Side-chain edits in an antibody Fv against an ankyrin domain protein

The target was an ankyrin domain protein, and the sequence used may represent a single domain of it.

Target sequence: MSRIQNNIKQGYTRDFIRAICNSDNDAVLEYLQNGVSATKEAMGTLPIIYAINHNNFGAILLLLKYGATLEKDYLEYGVKSNKEALEFLTILLK

Starting antibody Fv: VH: QVQLVQSGAEVKKPGASVKVSCKAFGYTFTNFYMHWVRQAPGQGLEWVGWINPKSGDTNYAQKFQGRVTMTRDTSISTAYMELSRLRSDDTAVYYCARALDKPRNIAIWGQGTMVTVSS VL: DIQMTQSPSSVSASVGDRVTIACRASESVDFDLNWYQQRPGKAPQLLIYAADILASGVPSRFSGSGSGTDFTLTINSLQPEDFATYYCQQTYGSSYTFGGGTKLEIK

Modelled complex:
């Protein structure tokens, strides 16, 4: 059983969030294709907010494809050093 | 941009009270918990407590129970920490700090407010 | 309150060295452990949250590990800007207590 399949079997996991934070978007896609929720909180916040905080634009797009929504107040999370993510999100919210 | 701006330095005598303010900019003030953390000169960080600006609920470190009051005014996006019955060992820089999400993961810090308690 | 113990309290190291800082909780805090860097005269900055997730913009030479009661911060190939004080903090309990800090000094 692959590491991703085993992680999914044991429930929503840190490894999905770690993949988002580390820009391992092949793993992010595989988690999503195997039914990991794009919209359920993990480790205290939403997967898309982790992607925003880490400037992972590929994960933002993947999460949106799999049902995440982009709310105006997400621009407020963790953005001190994330100017490019703010500009990207502003374009998407139009 | 997200920013926390604190009130200026204070000099107080033992037995007095101090109220430090923390004005939030660039985000919806009520969506994020505000923490207060202090640091005595040359010493480590000490968590004082948090306030949920939406509800006004607070949670204080046991050491400060009965002496600290955290409040907020949502109309001006400002959090407050009041510390009473000051002692010389309350001399410290007091930081407000915003969580990334609910009460966890403090990431955004104010500039700090020096409070000096001297006889 | 959950007590957090850091060791060592200070360490001297040279640019290029590898440094490991330990943090121990008095009871399990699961993965709810943050690391902060504080340069002299500045507010602290979040380095790592949830034990091993680097905050945005933090260089990859920083890493965290551990769960439960025993945690480490590792800095590979120290740079001049890494000479600072480092704090752990647990966010598991009702009080969000800090460790006593570890001062990293240039040798």
């Amino acid at each position: 059983m692959s590491r991703i399949q085993n992680n999914i079997k044991q429930g929503y996991t840190r490894d999905f969030i770690r993949a988002i934070c580390n820009s391992d978007n092949d793993a992010v896609l595989e988690y999503l294709q195997n039914g990991v929720s794009a919209t359920k909180e993990a480790m205290g916040t939403l997967p898309i907010i982790y992607a925003i905080n880490h400037n992972n634009f590929g994960a933002i797009l993947l999460l949106l494809k799999y049902g995440a929504t982009l709310e105006k107040d997400y621009l407020e999370y963790g953005v001190k050093s994330n100017k490019e993510a703010l500009e990207f999100l502003t374009i998407l919210l139009k | 941009q997200v920013q926390l701006v604190q009130s200026g330095a204070e000099v107080k005598k033992p037995g007095a009270s101090v109220k430090v303010s923390c004005k939030a900019f660039g985000y919806t003030f009520t969506n994020f918990y505000m923490h207060w953390v202090r640091q005595a000169p040359g010493q480590g960080l000490e968590w004082v407590g948090w306030i949920n600006p939406k509800s006004g609920d607070t949670n204080y470190a046991q050491k400060f129970q009965g002496r600290v009051t955290m409040t907020r005014d949502t109309s001006i996006s400002t959090a407050y920490m009041e510390l009473s019955r000051l002692r010389s060992d309350d001399t410290a820089v007091y930081y407000c700090a915003r969580a990334l999400d609910k009460p966890r993961n403090i990431a955004i810090w104010g500039q700090g407010t020096m409070v000096t308690v001297s006889s | 309150d959950i007590q957090m113990t850091q060791s060592p309290s200070s360490v001297s190291a040279s640019v290029g060295d590898r440094v490991t800082i330990a943090c121990r909780a008095s009871e399990s805090v699961d993965f709810d452990l943050n690391w902060y860097q504080q340069r002299p005269g500045k507010a602290p900055q979040l380095l790592i949250y949830a034990a091993d997730i680097l905050a945005s913009g933090v260089p990859s030479r920083f890493s965290g590990s551990g769960s439960g009661t025993d945690f480490t911060l590792t800095i590979n190939s120290l740079q001049p800007e890494d000479f600072a004080t480092y704090y752990c903090q647990q966010t598991y309990g009702s009080s969000y207590t800090f460790g006593g800090g570890t001062k990293l000094e240039i040798k």

The modelled site on the target comprised the helical residues Arg14, Ile17, Arg18, Cys21, Ile49, Tyr50, Asn53, His54, Asp73, Glu76 and Tyr77, together with the loop residues Glu41, Met43, Gly44, Thr45, Val79 and Lys80. All structures and binding effects described here, however plausible, were computed and not measured. Each mutant was built on the running best, initially the starting design, and compared with it. Residues are numbered sequentially along each chain, not by an antibody scheme.

Mutant 1. With heavy-chain R98K and light-chain F31D, binding to the target was predicted to be comparable. The first edit kept a positive charge at the base of CDR-H3, and the second exchanged an aromatic ring in CDR-L1 for a carboxylate. Neither the starting design nor the mutant could be placed reliably on the target, so contacts could not be compared, and the edits were not kept.

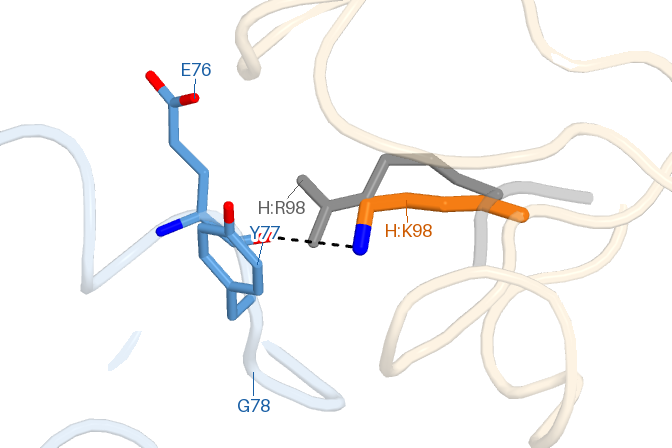
Heavy-chain R98K is shown with target Glu76, Tyr77 and Gly78, with the old side chain gray, the new one orange and target residues blue, as in all close-ups. In every panel, a dashed line is a polar contact in that particular model; the discussion ignores those that don't recur across predictions.

Mutant 2. If heavy-chain L100Y and light-chain D52Y and S56D were made, the modelling indicated, binding would probably be compromised. These edits enlarged a CDR-H3 side chain and moved a negative charge along CDR-L2, leaving a tyrosine in its place. No dependable binding geometry was available to assign the loss, and the starting design stood.

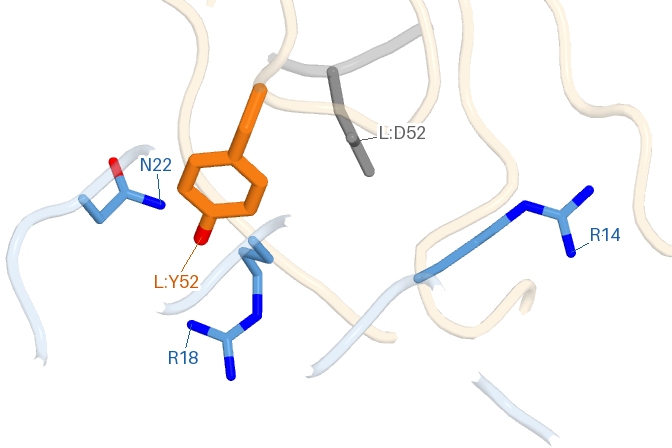
Light-chain D52Y is shown with target Arg14, Arg18 and Asn22.

Mutant 3. Incorporating light-chain Y49S and L54T was not expected to alter affinity appreciably. Small hydroxyl-bearing residues replaced a framework aromatic and a CDR-L2 leucine. Because the complex was uncertain both before and after, the tie said little about either position in a well-formed interface. Neither edit was retained.

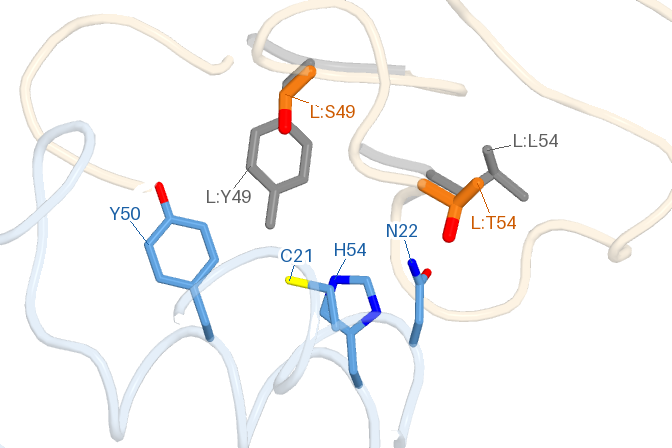
Light-chain Y49S and L54T are shown with target Cys21, Asn22, Tyr50 and His54.

Mutant 4. Judged against the running best, the mutant with heavy-chain R98S and D101E and light-chain Y49G had a looser predicted hold on the target. It gave up two large side chains and lengthened an acidic one in CDR-H3. Its position on the target was unresolved, leaving the decline unexplained, and it was set aside.

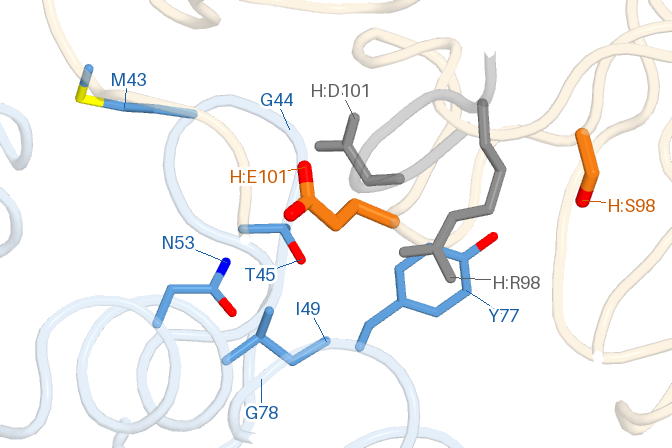
Heavy-chain D101E and R98S are shown with target residues including Gly44, Thr45, Asn53 and Tyr77.

Mutant 5. Checked in silico, heavy-chain F32V with light-chain F31T and I53M looked like a wash. Phenylalanines in CDR-H1 and CDR-L1 became smaller, branched residues, while a CDR-L2 isoleucine became the more flexible methionine. No trustworthy contacts emerged, and the running best was unchanged.

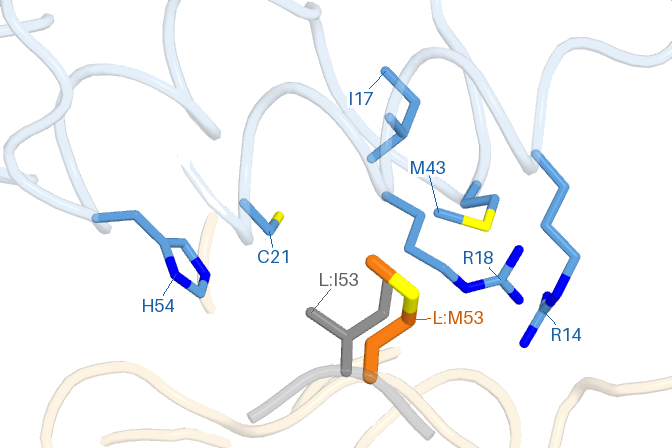
Light-chain I53M is shown with target residues including Ile17, Arg18, Cys21 and His54.

Mutant 6. With heavy-chain F32H and K102G and light-chain F31Y, binding was predicted to be poorer. Two rings became more polar, and CDR-H3 lost a positive charge while gaining backbone freedom. Any of these changes might have been costly, but the models were too uncertain to distinguish them. None was carried forward.

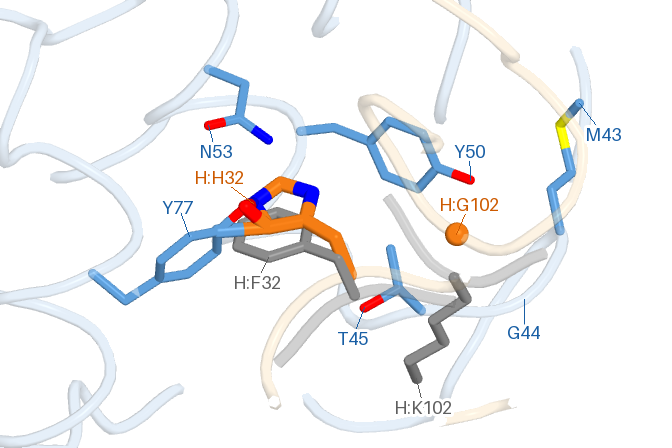
Heavy-chain F32H and K102G are shown with target residues including Met43, Gly44, Tyr50 and Tyr77, with the old binder laid onto the new pose.

Mutant 7. If heavy-chain N31G and F32Y and light-chain F31Y were made, binding would be expected to suffer. The edits removed an amide from CDR-H1 and added a hydroxyl to each of two phenylalanines. The Fv again lacked a settled orientation, so no contact explained the result, and the mutant was dropped.

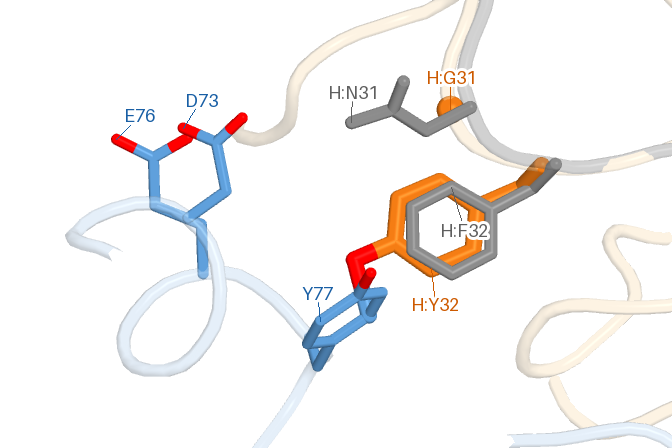
Heavy-chain F32Y and N31G are shown with target Asp73, Glu76 and Tyr77, with the old binder laid onto the new pose.

Mutant 8. Incorporating heavy-chain F32Y, L100D and D101Q was predicted to reduce affinity. Besides adding a hydroxyl in CDR-H1, this shifted a negative charge one place along CDR-H3 at the expense of a leucine. The more polar loop may have been harder to bury, although no reliable complex supported that inference. The starting design remained the running best.

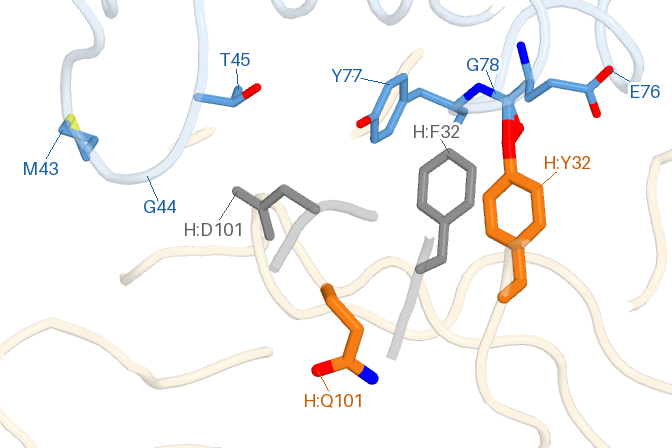
Heavy-chain F32Y and D101Q are shown with target residues including Gly44, Thr45, Glu76 and Tyr77.

Mutant 9. Against the running best, the mutant with heavy-chain D101V and light-chain A55Q had a firmer predicted hold. For the first time, the Fv adopted a credible position on the target. Heavy-chain Val101 rested against target Thr45, whereas light-chain Gln55, in CDR-L2, only grazed target Asn53. Replacing a carboxylate, which is costly to remove from water, with a nonpolar group plausibly let CDR-H3 settle, although the edits were not tested separately. Both were carried forward.

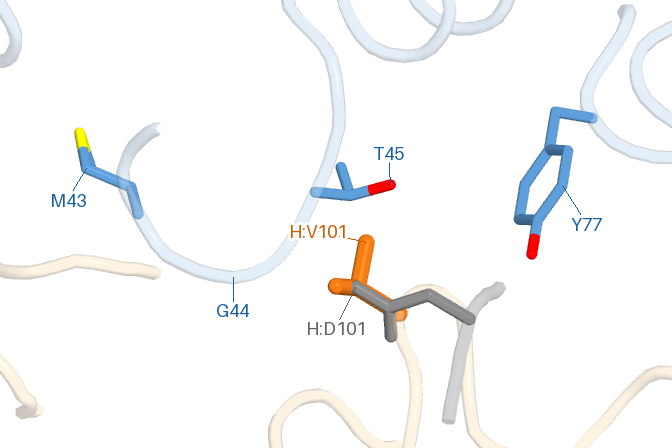
Heavy-chain D101V is shown with target Met43, Gly44, Thr45 and Tyr77.

Mutant 10. Checked in silico, heavy-chain F32L with light-chain F31Q looked like a large downgrade. In the running best, heavy-chain Phe32 lay against target Glu76 and Tyr77, and light-chain Phe31 against target Arg14. The mutant no longer had a well-defined binding mode and was discarded. Flat rings pack well against tyrosine and arginine, so one or both phenylalanines probably helped to seat the Fv.

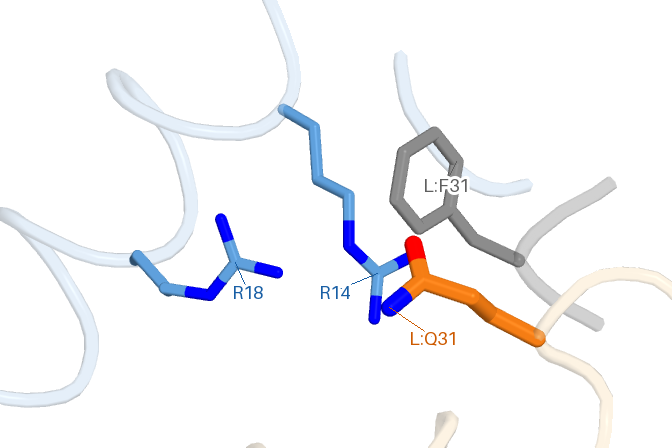
Light-chain F31Q is shown with target Arg14 and Arg18.

Mutant 11. With heavy-chain V101F and light-chain F31Y and G93S, binding was predicted to be better. Where valine had reached only target Thr45, heavy-chain Phe101 also met Ile49, Tyr50, Asn53 and Tyr77. Light-chain Tyr31 preserved the packing against target Arg14, and light-chain position 93, in CDR-L3, made no persistent contact in either form. Fuller coverage of a largely nonpolar patch by the new ring was the likeliest explanation, though it was not isolated. All three edits entered the running best.

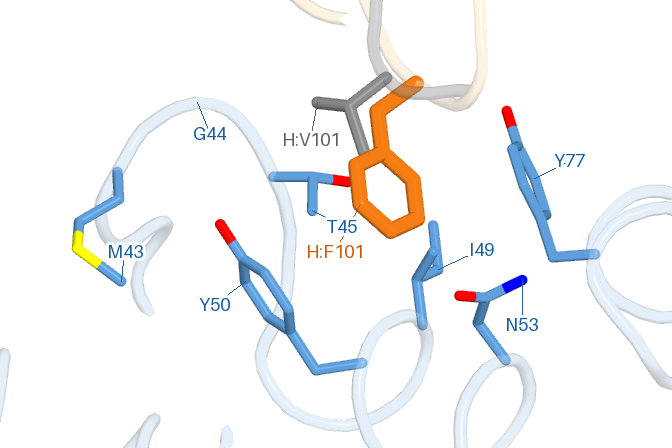
Heavy-chain V101F is shown with target residues including Thr45, Ile49, Tyr50, Asn53 and Tyr77.

Mutant 12. If heavy-chain F101W and R104W were made, the modelling indicated, binding would probably be improved. Heavy-chain Trp101 kept the contacts of the phenylalanine and extended to target Gly44. Heavy-chain Trp104 also lay against Gly44, whereas the arginine had found no steady partner. Glycine leaves the backbone accessible to broad, flat rings, so either indole or both may have contributed. The pair was retained.

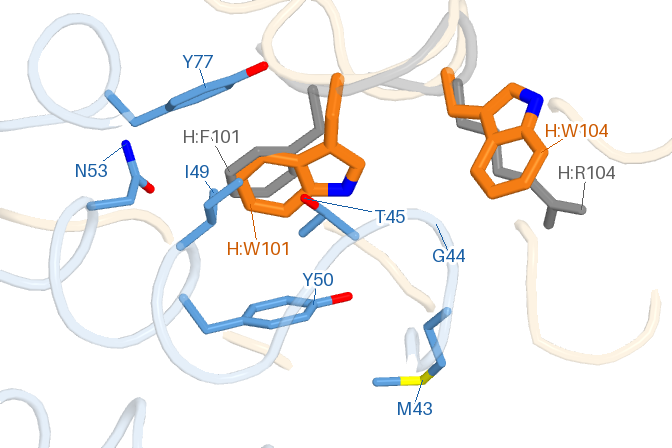
Heavy-chain F101W and R104W are shown with target residues including Gly44, Thr45, Tyr50 and Tyr77.

Mutant 13. Incorporating heavy-chain L100E and W101S was predicted to reduce affinity sharply. Heavy-chain Leu100 had only brushed target Asn53 and Tyr77, but the neighbouring tryptophan had covered Gly44, Thr45, Ile49, Tyr50, Asn53 and Tyr77. The mutant could not be positioned with confidence and was rejected. Serine was probably too small to replace that packing, and the added negative charge may have compounded the loss.

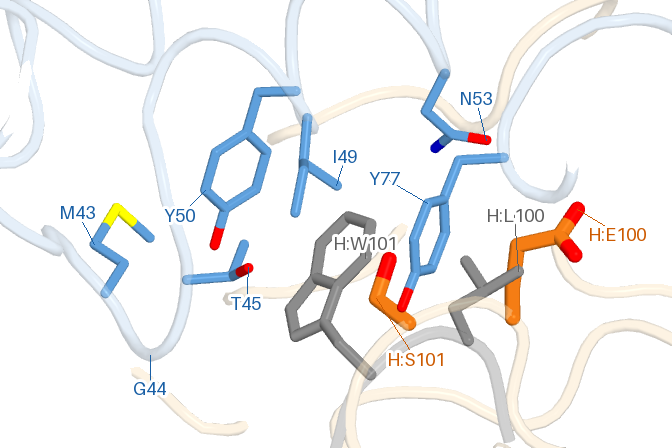
Heavy-chain W101S and L100E are shown with target residues including Thr45, Ile49, Asn53 and Tyr77.

Mutant 14. Judged against the running best, the mutant with heavy-chain N31F, L100D and W101F had a far looser predicted hold. Heavy-chain position 31 traded a hydrogen bond to target Glu76 for packing against Asp73, Glu76 and Tyr77. Heavy-chain Asp100 lost the leucine's slight contacts, and Phe101 fell short of target Gly44. Nearby, heavy-chain Lys102 exchanged its salt bridge to target Glu41 and hydrogen bond to the Gly44 backbone for hydrogen bonds to target Tyr50 and the Met43 backbone. Heavy-chain Thr28 also lost its backbone hydrogen bond to target Glu76. Since Phe101 had been accommodated in mutant 11, the disturbed polar contacts probably added to any cost of the smaller ring. The edits were not kept.

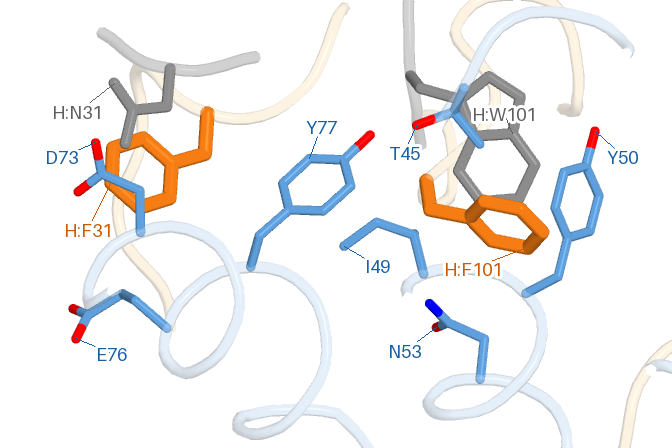
Heavy-chain W101F and N31F are shown with target residues including Thr45, Tyr50, Asp73, Glu76 and Tyr77.

Mutant 15. Checked in silico, heavy-chain T28Y with W101Y looked like a large downgrade. In CDR-H1, Tyr28 kept the backbone hydrogen bond to target Glu76 but replaced threonine's side-chain bond with packing. Heavy-chain Tyr101 gained a hydrogen bond to target Asn53, against which heavy-chain Leu100 now also packed. However, target Gly44 lost both its contact with position 101 and its backbone hydrogen bond from heavy-chain Lys102. The gains apparently did not offset these losses, although the share of each edit was unknown, and neither was adopted.

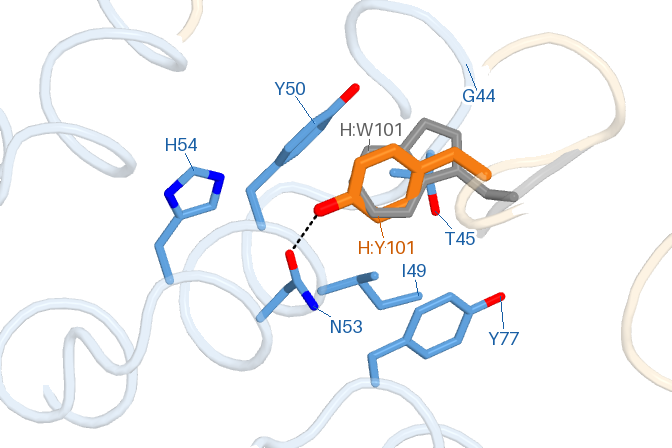
Heavy-chain W101Y is shown with target residues including Gly44, Tyr50, Asn53 and Tyr77.

The best design overall was mutant 12, which differed from the start by heavy-chain D101W and R104W and light-chain F31Y, A55Q and G93S. Its predicted binding was far better than that of the start, and its interface was modelled with moderate confidence.

Final design: VH: QVQLVQSGAEVKKPGASVKVSCKAFGYTFTNFYMHWVRQAPGQGLEWVGWINPKSGDTNYAQKFQGRVTMTRDTSISTAYMELSRLRSDDTAVYYCARALWKPWNIAIWGQGTMVTVSS VL: DIQMTQSPSSVSASVGDRVTIACRASESVDYDLNWYQQRPGKAPQLLIYAADILQSGVPSRFSGSGSGTDFTLTINSLQPEDFATYYCQQTYSSSYTFGGGTKLEIK

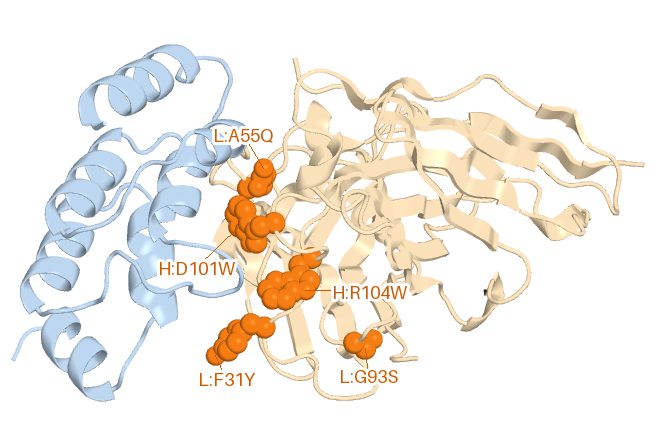
The whole final complex is shown with the target pale blue, the binder pale orange and the side chains that differ from the start as orange spheres.

The predictions favored a large hydrophobic aromatic at heavy-chain position 101, preferably tryptophan, covering target Gly44, Thr45, Ile49, Tyr50, Asn53 and Tyr77. Beside it, the preferred design placed heavy-chain Trp104 against target Gly44 and used the positive charge of heavy-chain Lys102 to engage Glu41 and the Gly44 backbone. Target Glu76 was served by small hydrogen-bonding residues, heavy-chain Thr28 and Asn31, with the ring of heavy-chain Phe32 against Glu76 and Tyr77.

On the light-chain side, the favored model had an aromatic at position 31 against target Arg14, an acidic Asp52 forming salt bridges with target Arg14 and Arg18, and a nonpolar Ile53 against target Cys21. Light-chain Tyr49 packed against target Tyr50 and hydrogen-bonded to His54. Further hydrogen bonds joined the light-chain Ala50 backbone to target Arg14, and light-chain Ser56 to the target Asn53 backbone.

The predictions disfavored acidic or polar residues at heavy-chain position 101, including tyrosine, as well as acids at heavy-chain position 100. They also disfavored exchanging the CDR-H1 hydrogen-bond donors for bulky rings, or removing the aromatics at heavy-chain 32 and light-chain 31 together. Because every mutant combined several edits, each of these single-position preferences remained an inference.